# A minibinder against an OB domain-containing protein from Candidatus Lokiarchaeota archaeon

A tyrosine on a helix near the target's C-terminus stands out in this site, with side chains from two of the binder's helices gathered around it. The target is an OB domain-containing protein from Candidatus Lokiarchaeota archaeon, and the binder is a 93-residue minibinder. Every structure here, and every gain, loss or tie, is a computational estimate and not a measurement.

Target sequence: MSREHAAQRIIQDIKSSDSRVQIIGFIKDLVDDDHIILKDKVNDIKIDIKKVDFPFQKDDLINVIGELNINMAGEKEIEAEIIQDKKNLNFDYYLKLYEIKKELNLV

Starting binder: SGLTKEEIRERSIELVFALERIIFFTPPSEITEEDKAEVRRNLEELKSLLQEVKGDEEFDAFRRIFEVLVRRWAQLMPNDPEEYRRALRLLEN

Computed backbone of the complex, before any changes:
Amino acid sequence: MSREHAAQRIIQDIKSSDSRVQIIGFIKDLVDDDHIILKDKVNDIKIDIKKVDFPFQKDDLINVIGELNINMAGEKEIEAEIIQDKKNLNFDYYLKLYEIKKELNLV
Amino acid sequence: SGLTKEEIRERSIELVFALERIIFFTPPSEITEEDKAEVRRNLEELKSLLQEVKGDEEFDAFRRIFEVLVRRWAQLMPNDPEEYRRALRLLEN
Repeated sequence: MSREHAAQRIIQDIKSSDSRVQIIGFIKDLVDDDHIILKDKVNDIKIDIKKVDFPFQKDDLINVIGELNINMAGEKEIEAEIIQDKKNLNFDYYLKLYEIKKELNLV
Repeated sequence: SGLTKEEIRERSIELVFALERIIFFTPPSEITEEDKAEVRRNLEELKSLLQEVKGDEEFDAFRRIFEVLVRRWAQLMPNDPEEYRRALRLLEN
């Protein structure tokens, strides 16, 4: 169980120096038994779901907390440790809050 | 008041995080009456702090956060008309 705090990010703001991240997005694709693609309005990222129960499907809104990894092709991906259903989250308000928190250096 | 601007800023940050936990990160079906009371108190306190620094541009981002929190909270309360009306009143000057 990780003791490190996850950095709250949107996909475009994920830094190569981040170790653990928290992102919210929609399931775009179920690539295979171990991987999904998460998206927001503009960006995608691959999520490794090998270590988590995954009772979700395409278009579900989820919160993902996990380790940032760079794969063999140099692509960023997240090894999920926690996934939570966020179907009742207003994503537009979430993004508005996130951008203001960036202005305050709170993310 | 008695609080310095730095103390107001620090308290405002605490209130934003406490509000975010319930308004954005608690499933609506799990929001309790205690949670509603906490949101009510924290929104009222945040509004009061921001009125103490009315006109100070350093707090403009907090005023925008306040509006986002209140509008989302109202959206979560369509079946609690007292909380819904109270939330909308918070957006008035």

The tyrosine is Tyr93. Its helix continues through Tyr94, Leu97, Ile100, Lys101, Glu103 and Leu104, and Leu106 lies in the tail beyond. The binder meets this largely hydrophobic surface with helices 1 and 3. Each step makes one change to the reference, meaning the best design so far, and is compared with it.

## The target's Glu103 and the binder's helix 2

In step 1, Arg64→Glu is predicted to diminish binding. On helix 3 of the binder, arginine forms a salt bridge with the target's Glu103, whereas glutamate only grazes the target's Ile100. New packing appears elsewhere, of binder Phe25 on target Gln22 and binder Arg72 on target Leu89, but it apparently cannot make up for the lost charge pair. The starting design remains the reference.

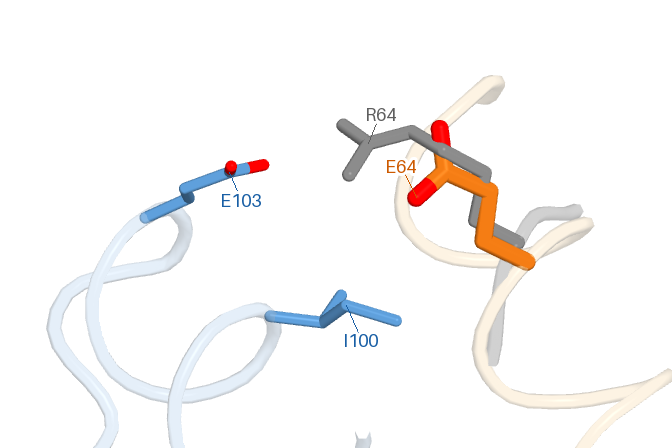
Arg64→Glu beside the target's Ile100 and Glu103, with the old side chain in gray, the new one in orange and target residues in blue. These views use one predicted model apiece and draw its polar contacts as dashes; the text counts only contacts that most of the models share.

With Asp35→Thr in step 2, the modelled interaction gets stronger. Neither side chain holds a steady target contact from this position on helix 2. The differences appear on helix 1, where binder Glu20 gains a hydrogen bond to target Gln8 and packing on Lys101, and binder Phe25 settles against target Gln22. The effect is presumably indirect, perhaps a small shift in how the helices sit. Thr35 joins the reference.

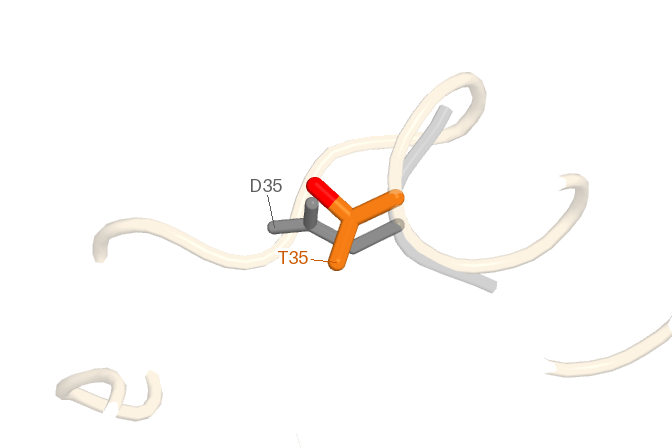
Asp35→Thr, with no target residue near enough to be drawn.

## The target's C-terminal end

Step 3, Ile13→Met, is predicted to bind far worse. Both side chains pack from helix 1 against the target's Leu106, so the contacts do not explain the drop. One possibility is that the branched, less flexible isoleucine fits this spot more snugly. Ile13 stays.

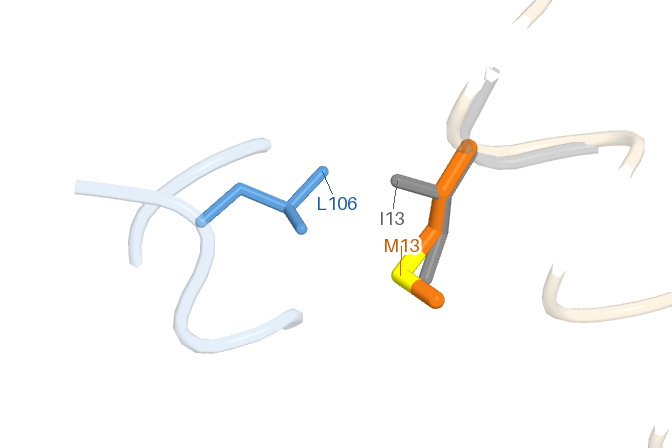
Ile13→Met next to the target's Leu106.

Ala61→Met, in step 4, comes out far behind in the prediction. Alanine on helix 3 rests on the target's Leu104, and methionine reaches Ile100 and Glu103 as well. Binder Arg64 also picks up packing on Ile100, but further along the helix binder Gln75 loses its packing on target Tyr93. The longer side chain may prop helix 3 out of position, so touching more of the target need not mean fitting it better. The change is dropped.

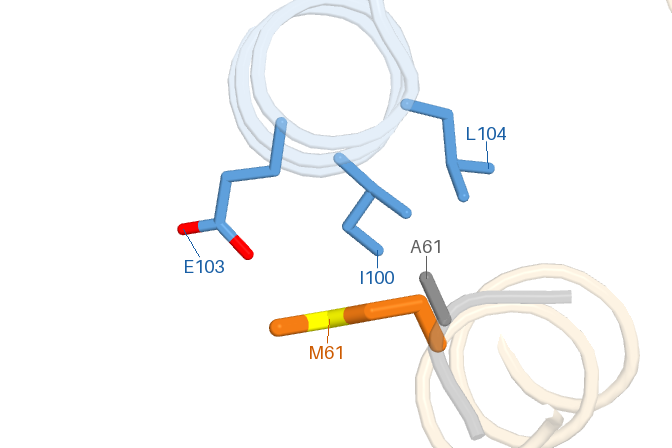
Ala61→Met with the target's Ile100, Glu103 and Leu104.

In step 5, Arg64→Asn makes the modelled interaction much weaker. The short, neutral asparagine cannot form the salt bridge to target Glu103 and just brushes Ile100. Since it adds no negative charge, the likely cost is the loss of arginine itself. The reference keeps Arg64.

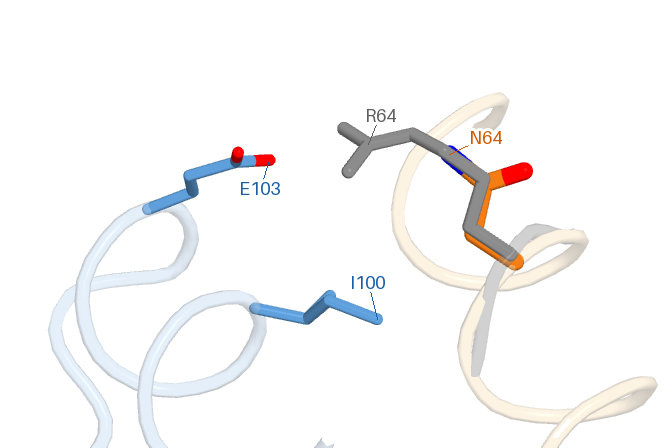
Arg64→Asn near the target's Ile100 and Glu103.

Step 6, Ile13→Phe, is predicted to diminish binding sharply. The ring still packs on target Leu106, but binder Glu20 loses its hydrogen bond to target Gln8 and binder Phe25 leaves target Gln22. Both contacts had arrived with Thr35, and their loss suggests that the ring disturbs the seating of helix 1. The change is not kept.

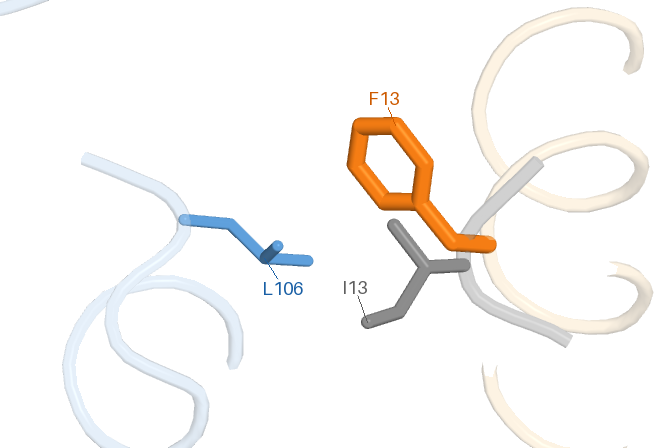
Ile13→Phe beside the target's Leu106.

Arg64→Asp comes out behind in the prediction in step 7. Again the bridge to target Glu103 gives way to a faint touch on Ile100. Aspartate costs less than the neutral asparagine did, so repulsion between acids cannot be the whole explanation. The reference is unchanged.

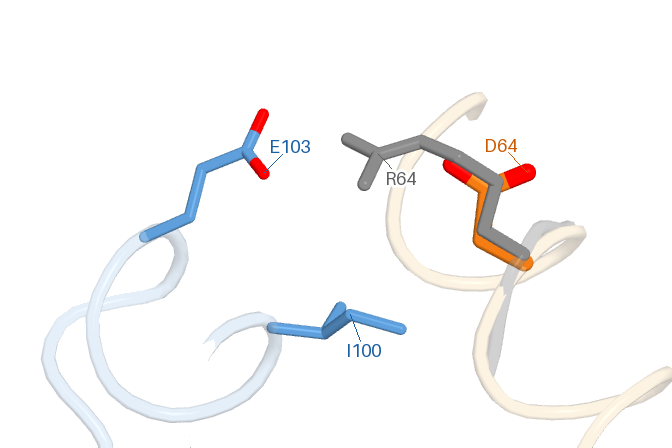
Arg64→Asp near the target's Ile100 and Glu103.

## Helix 1, a binder loop and the salt bridge

In step 8, Phe17→Ala leaves predicted binding about the same. The ring on helix 1 packs on target Leu106, while alanine has no steady contact, and binder Arg64 gains packing on target Ile100. The ring's contact seems dispensable, perhaps because binder Ile13 also covers Leu106. A tie does not replace the reference, so Phe17 stays.

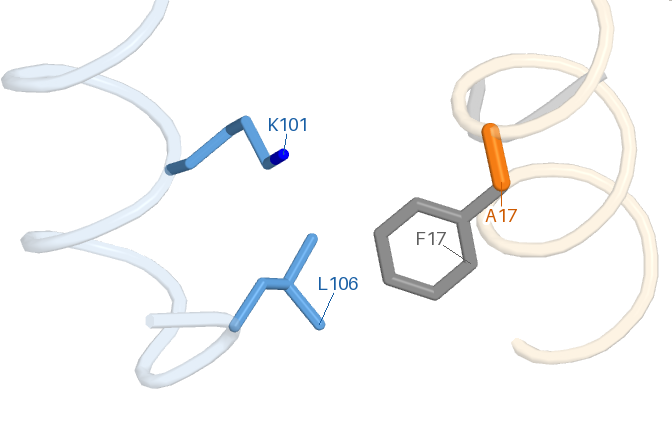
Phe17→Ala with the target's Lys101 and Leu106.

Step 9, Asn79→Gly, comes out level in the prediction. The position lies in a binder loop after helix 3, and neither residue has a lasting contact with the target. The added flexibility of glycine appears to matter little here, and Asn79 is retained.

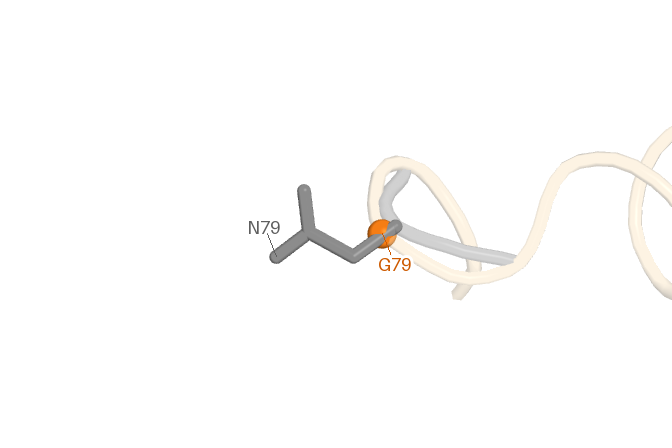
Asn79→Gly, with no target residue close enough to show.

With Arg64→Gln in step 10, the design is predicted to bind worse. Glutamine is longer than asparagine but also uncharged, and it trades the salt bridge with target Glu103 for marginal contact with Ile100. The acids and amides tried here all lose that bridge and all fall behind, which points to the value of a long, positive side chain. Arg64 stays.

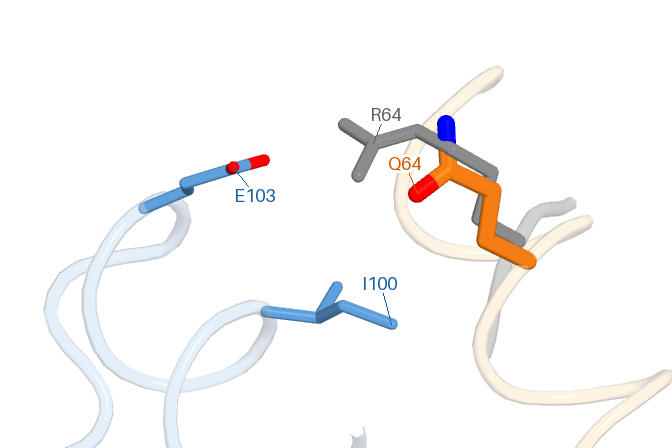
Arg64→Gln near the target's Ile100 and Glu103.

## Along the target's helix, from Tyr93 to Leu104

In step 11, Val68→Ile leaves the modelled interaction essentially unchanged. In the reference, this helix 3 valine packs on target Lys96. Isoleucine also reaches Tyr93 and Leu97, and binder Arg64 gains packing on target Ile100. There seems to be room for the extra carbon but no clear reward, so Val68 is kept.

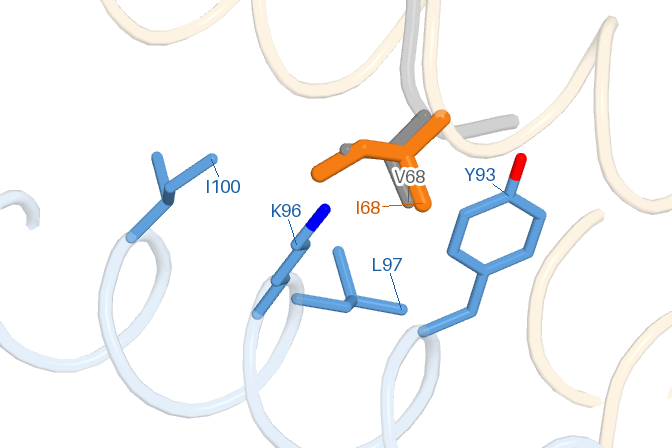
Val68→Ile among the target's Tyr93, Lys96, Leu97 and Ile100.

Step 12, Arg72→Ala, is predicted to boost binding. From helix 3, arginine hydrogen-bonds to the backbone of target Asn88 and packs on Asn90 and Tyr93. Alanine keeps only the Tyr93 contact, while the backbone of binder Phe24 gains a hydrogen bond to target Lys86. Removing a long, charged side chain may let the binder settle better against this target loop, and alanine also suits a helix. The reference now carries Thr35 and Ala72.

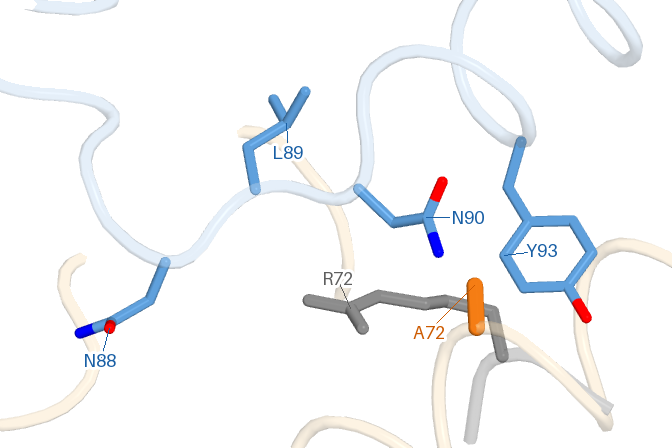
Arg72→Ala with the target's Asn88, Leu89, Asn90 and Tyr93.

Arg9→Gly, in step 13, makes no real difference to predicted binding. This arginine, early in helix 1, only skims target Leu104, and glycine has no steady contact. Little is lost at the interface, which probably explains the tie. The change is not carried forward.

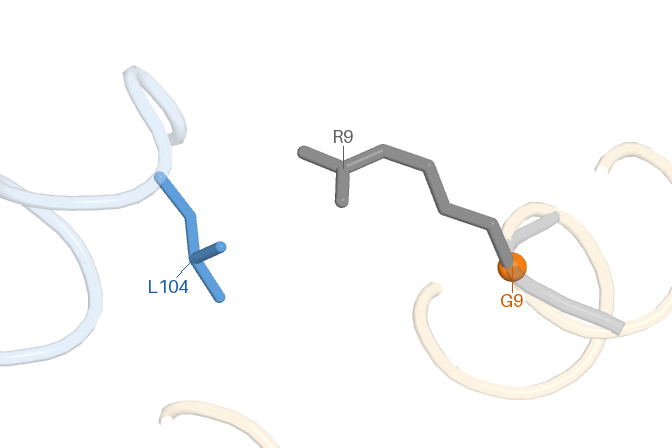
Arg9→Gly near the target's Leu104.

In step 14, Phe24→Ile makes the modelled interaction far weaker. The helix 1 phenylalanine nestles among the target's Leu89, Tyr93, Tyr94 and Leu97, with its backbone bonded to Lys86. Isoleucine retains only Leu89. The binder's Phe17, Glu20 and Phe25 also lose their contacts with target Lys101, Gln8 and Gln22, respectively. A broad aromatic ring appears to fill this pocket and anchor the helix in a way that a smaller, branched side chain cannot. Phe24 stays.

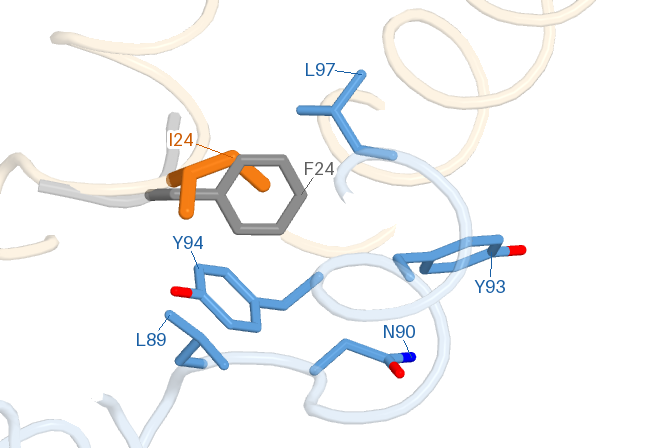
Phe24→Ile among the target's Leu89, Asn90, Tyr93, Tyr94 and Leu97.

## Helix 3 and the target's flanking loops

Step 15, Leu76→Met, is predicted to bind about as well as the reference. Leucine on helix 3 makes glancing contact with target Asn88, and methionine makes none that persists. Binder Pro28 also loses its packing on Asn88, which suggests that these edge contacts count for little. Leu76 is retained.

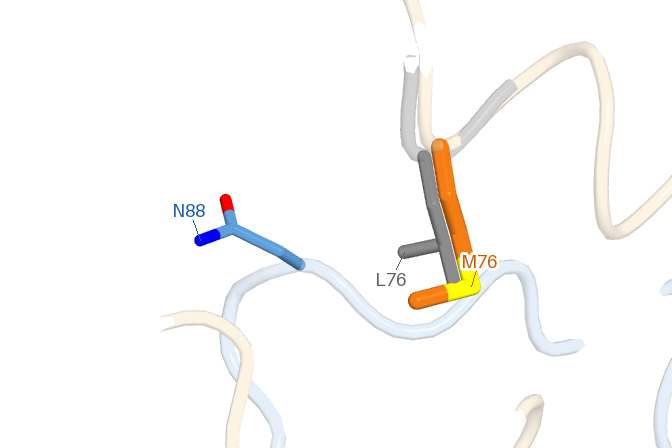
Leu76→Met near the target's Asn88.

Ile65→Val comes out even in the prediction in step 16. Both side chains pack from helix 3 on the target's Leu97 and Ile100. Valine is a carbon smaller but still branched and hydrophobic, which seems sufficient. The reference keeps Ile65.

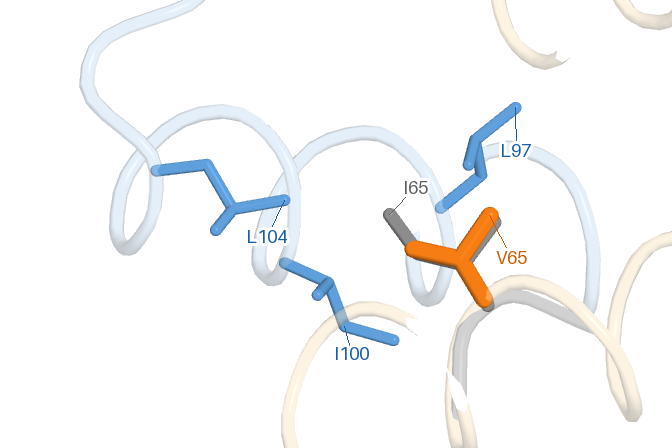
Ile65→Val with the target's Leu97, Ile100 and Leu104.

In step 17, Ile13→Trp is predicted to diminish binding. Tryptophan packs on target Leu106 as isoleucine does, but binder Phe17 loses its packing on target Lys101. The penalty is smaller than for methionine or phenylalanine, so bulk alone does not account for the pattern, and shape may matter more. The change is dropped.

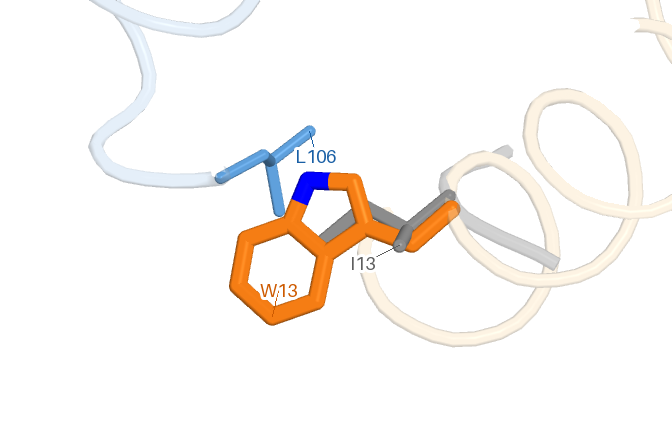
Ile13→Trp beside the target's Leu106.

## The final design

The best design overall is the one from step 12, carrying Asp35→Thr + Arg72→Ala. It is predicted to bind far better than the starting design, and its interface is modelled with confidence.

Final binder: SGLTKEEIRERSIELVFALERIIFFTPPSEITEETKAEVRRNLEELKSLLQEVKGDEEFDAFRRIFEVLVRAWAQLMPNDPEEYRRALRLLEN

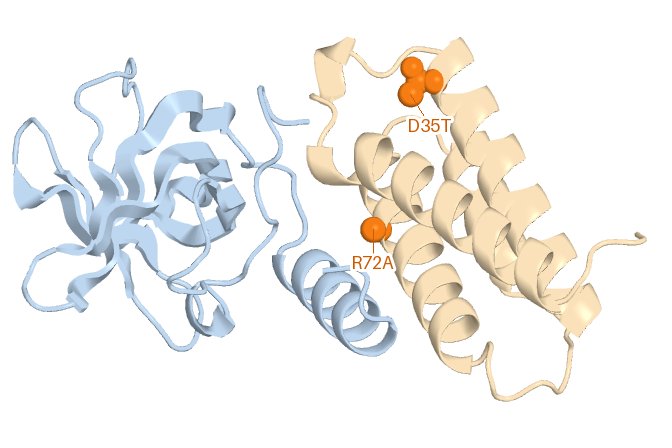
The whole final complex, with the target in pale blue, the binder in pale orange and the side chains that differ from the start as orange spheres.

## What the target wants

The predictions favor an aromatic ring at binder position 24, set among the target's Leu89, Tyr93, Tyr94 and Leu97. They also favor arginine at 64 to pair with target Glu103, isoleucine at 13 against target Leu106, and a small residue at 61 against target Leu104. Alanine is preferred to arginine at 72, beside target Tyr93, and threonine to aspartate at 35, away from the interface.

Either valine or isoleucine serves at binder positions 65 and 68, and positions 9, 17, 76 and 79 tolerate the changes tried. The binder's Glu20, Phe25, Phe62, Arg71 and Gln75 all touch the target in the final model but were never varied, so their importance is untested.

The predictions disfavor acids or amides at 64, methionine or large rings at 13, methionine at 61 and isoleucine at 24. Around the target's hydrophobic helix, they appear to reward a close fit more than added bulk.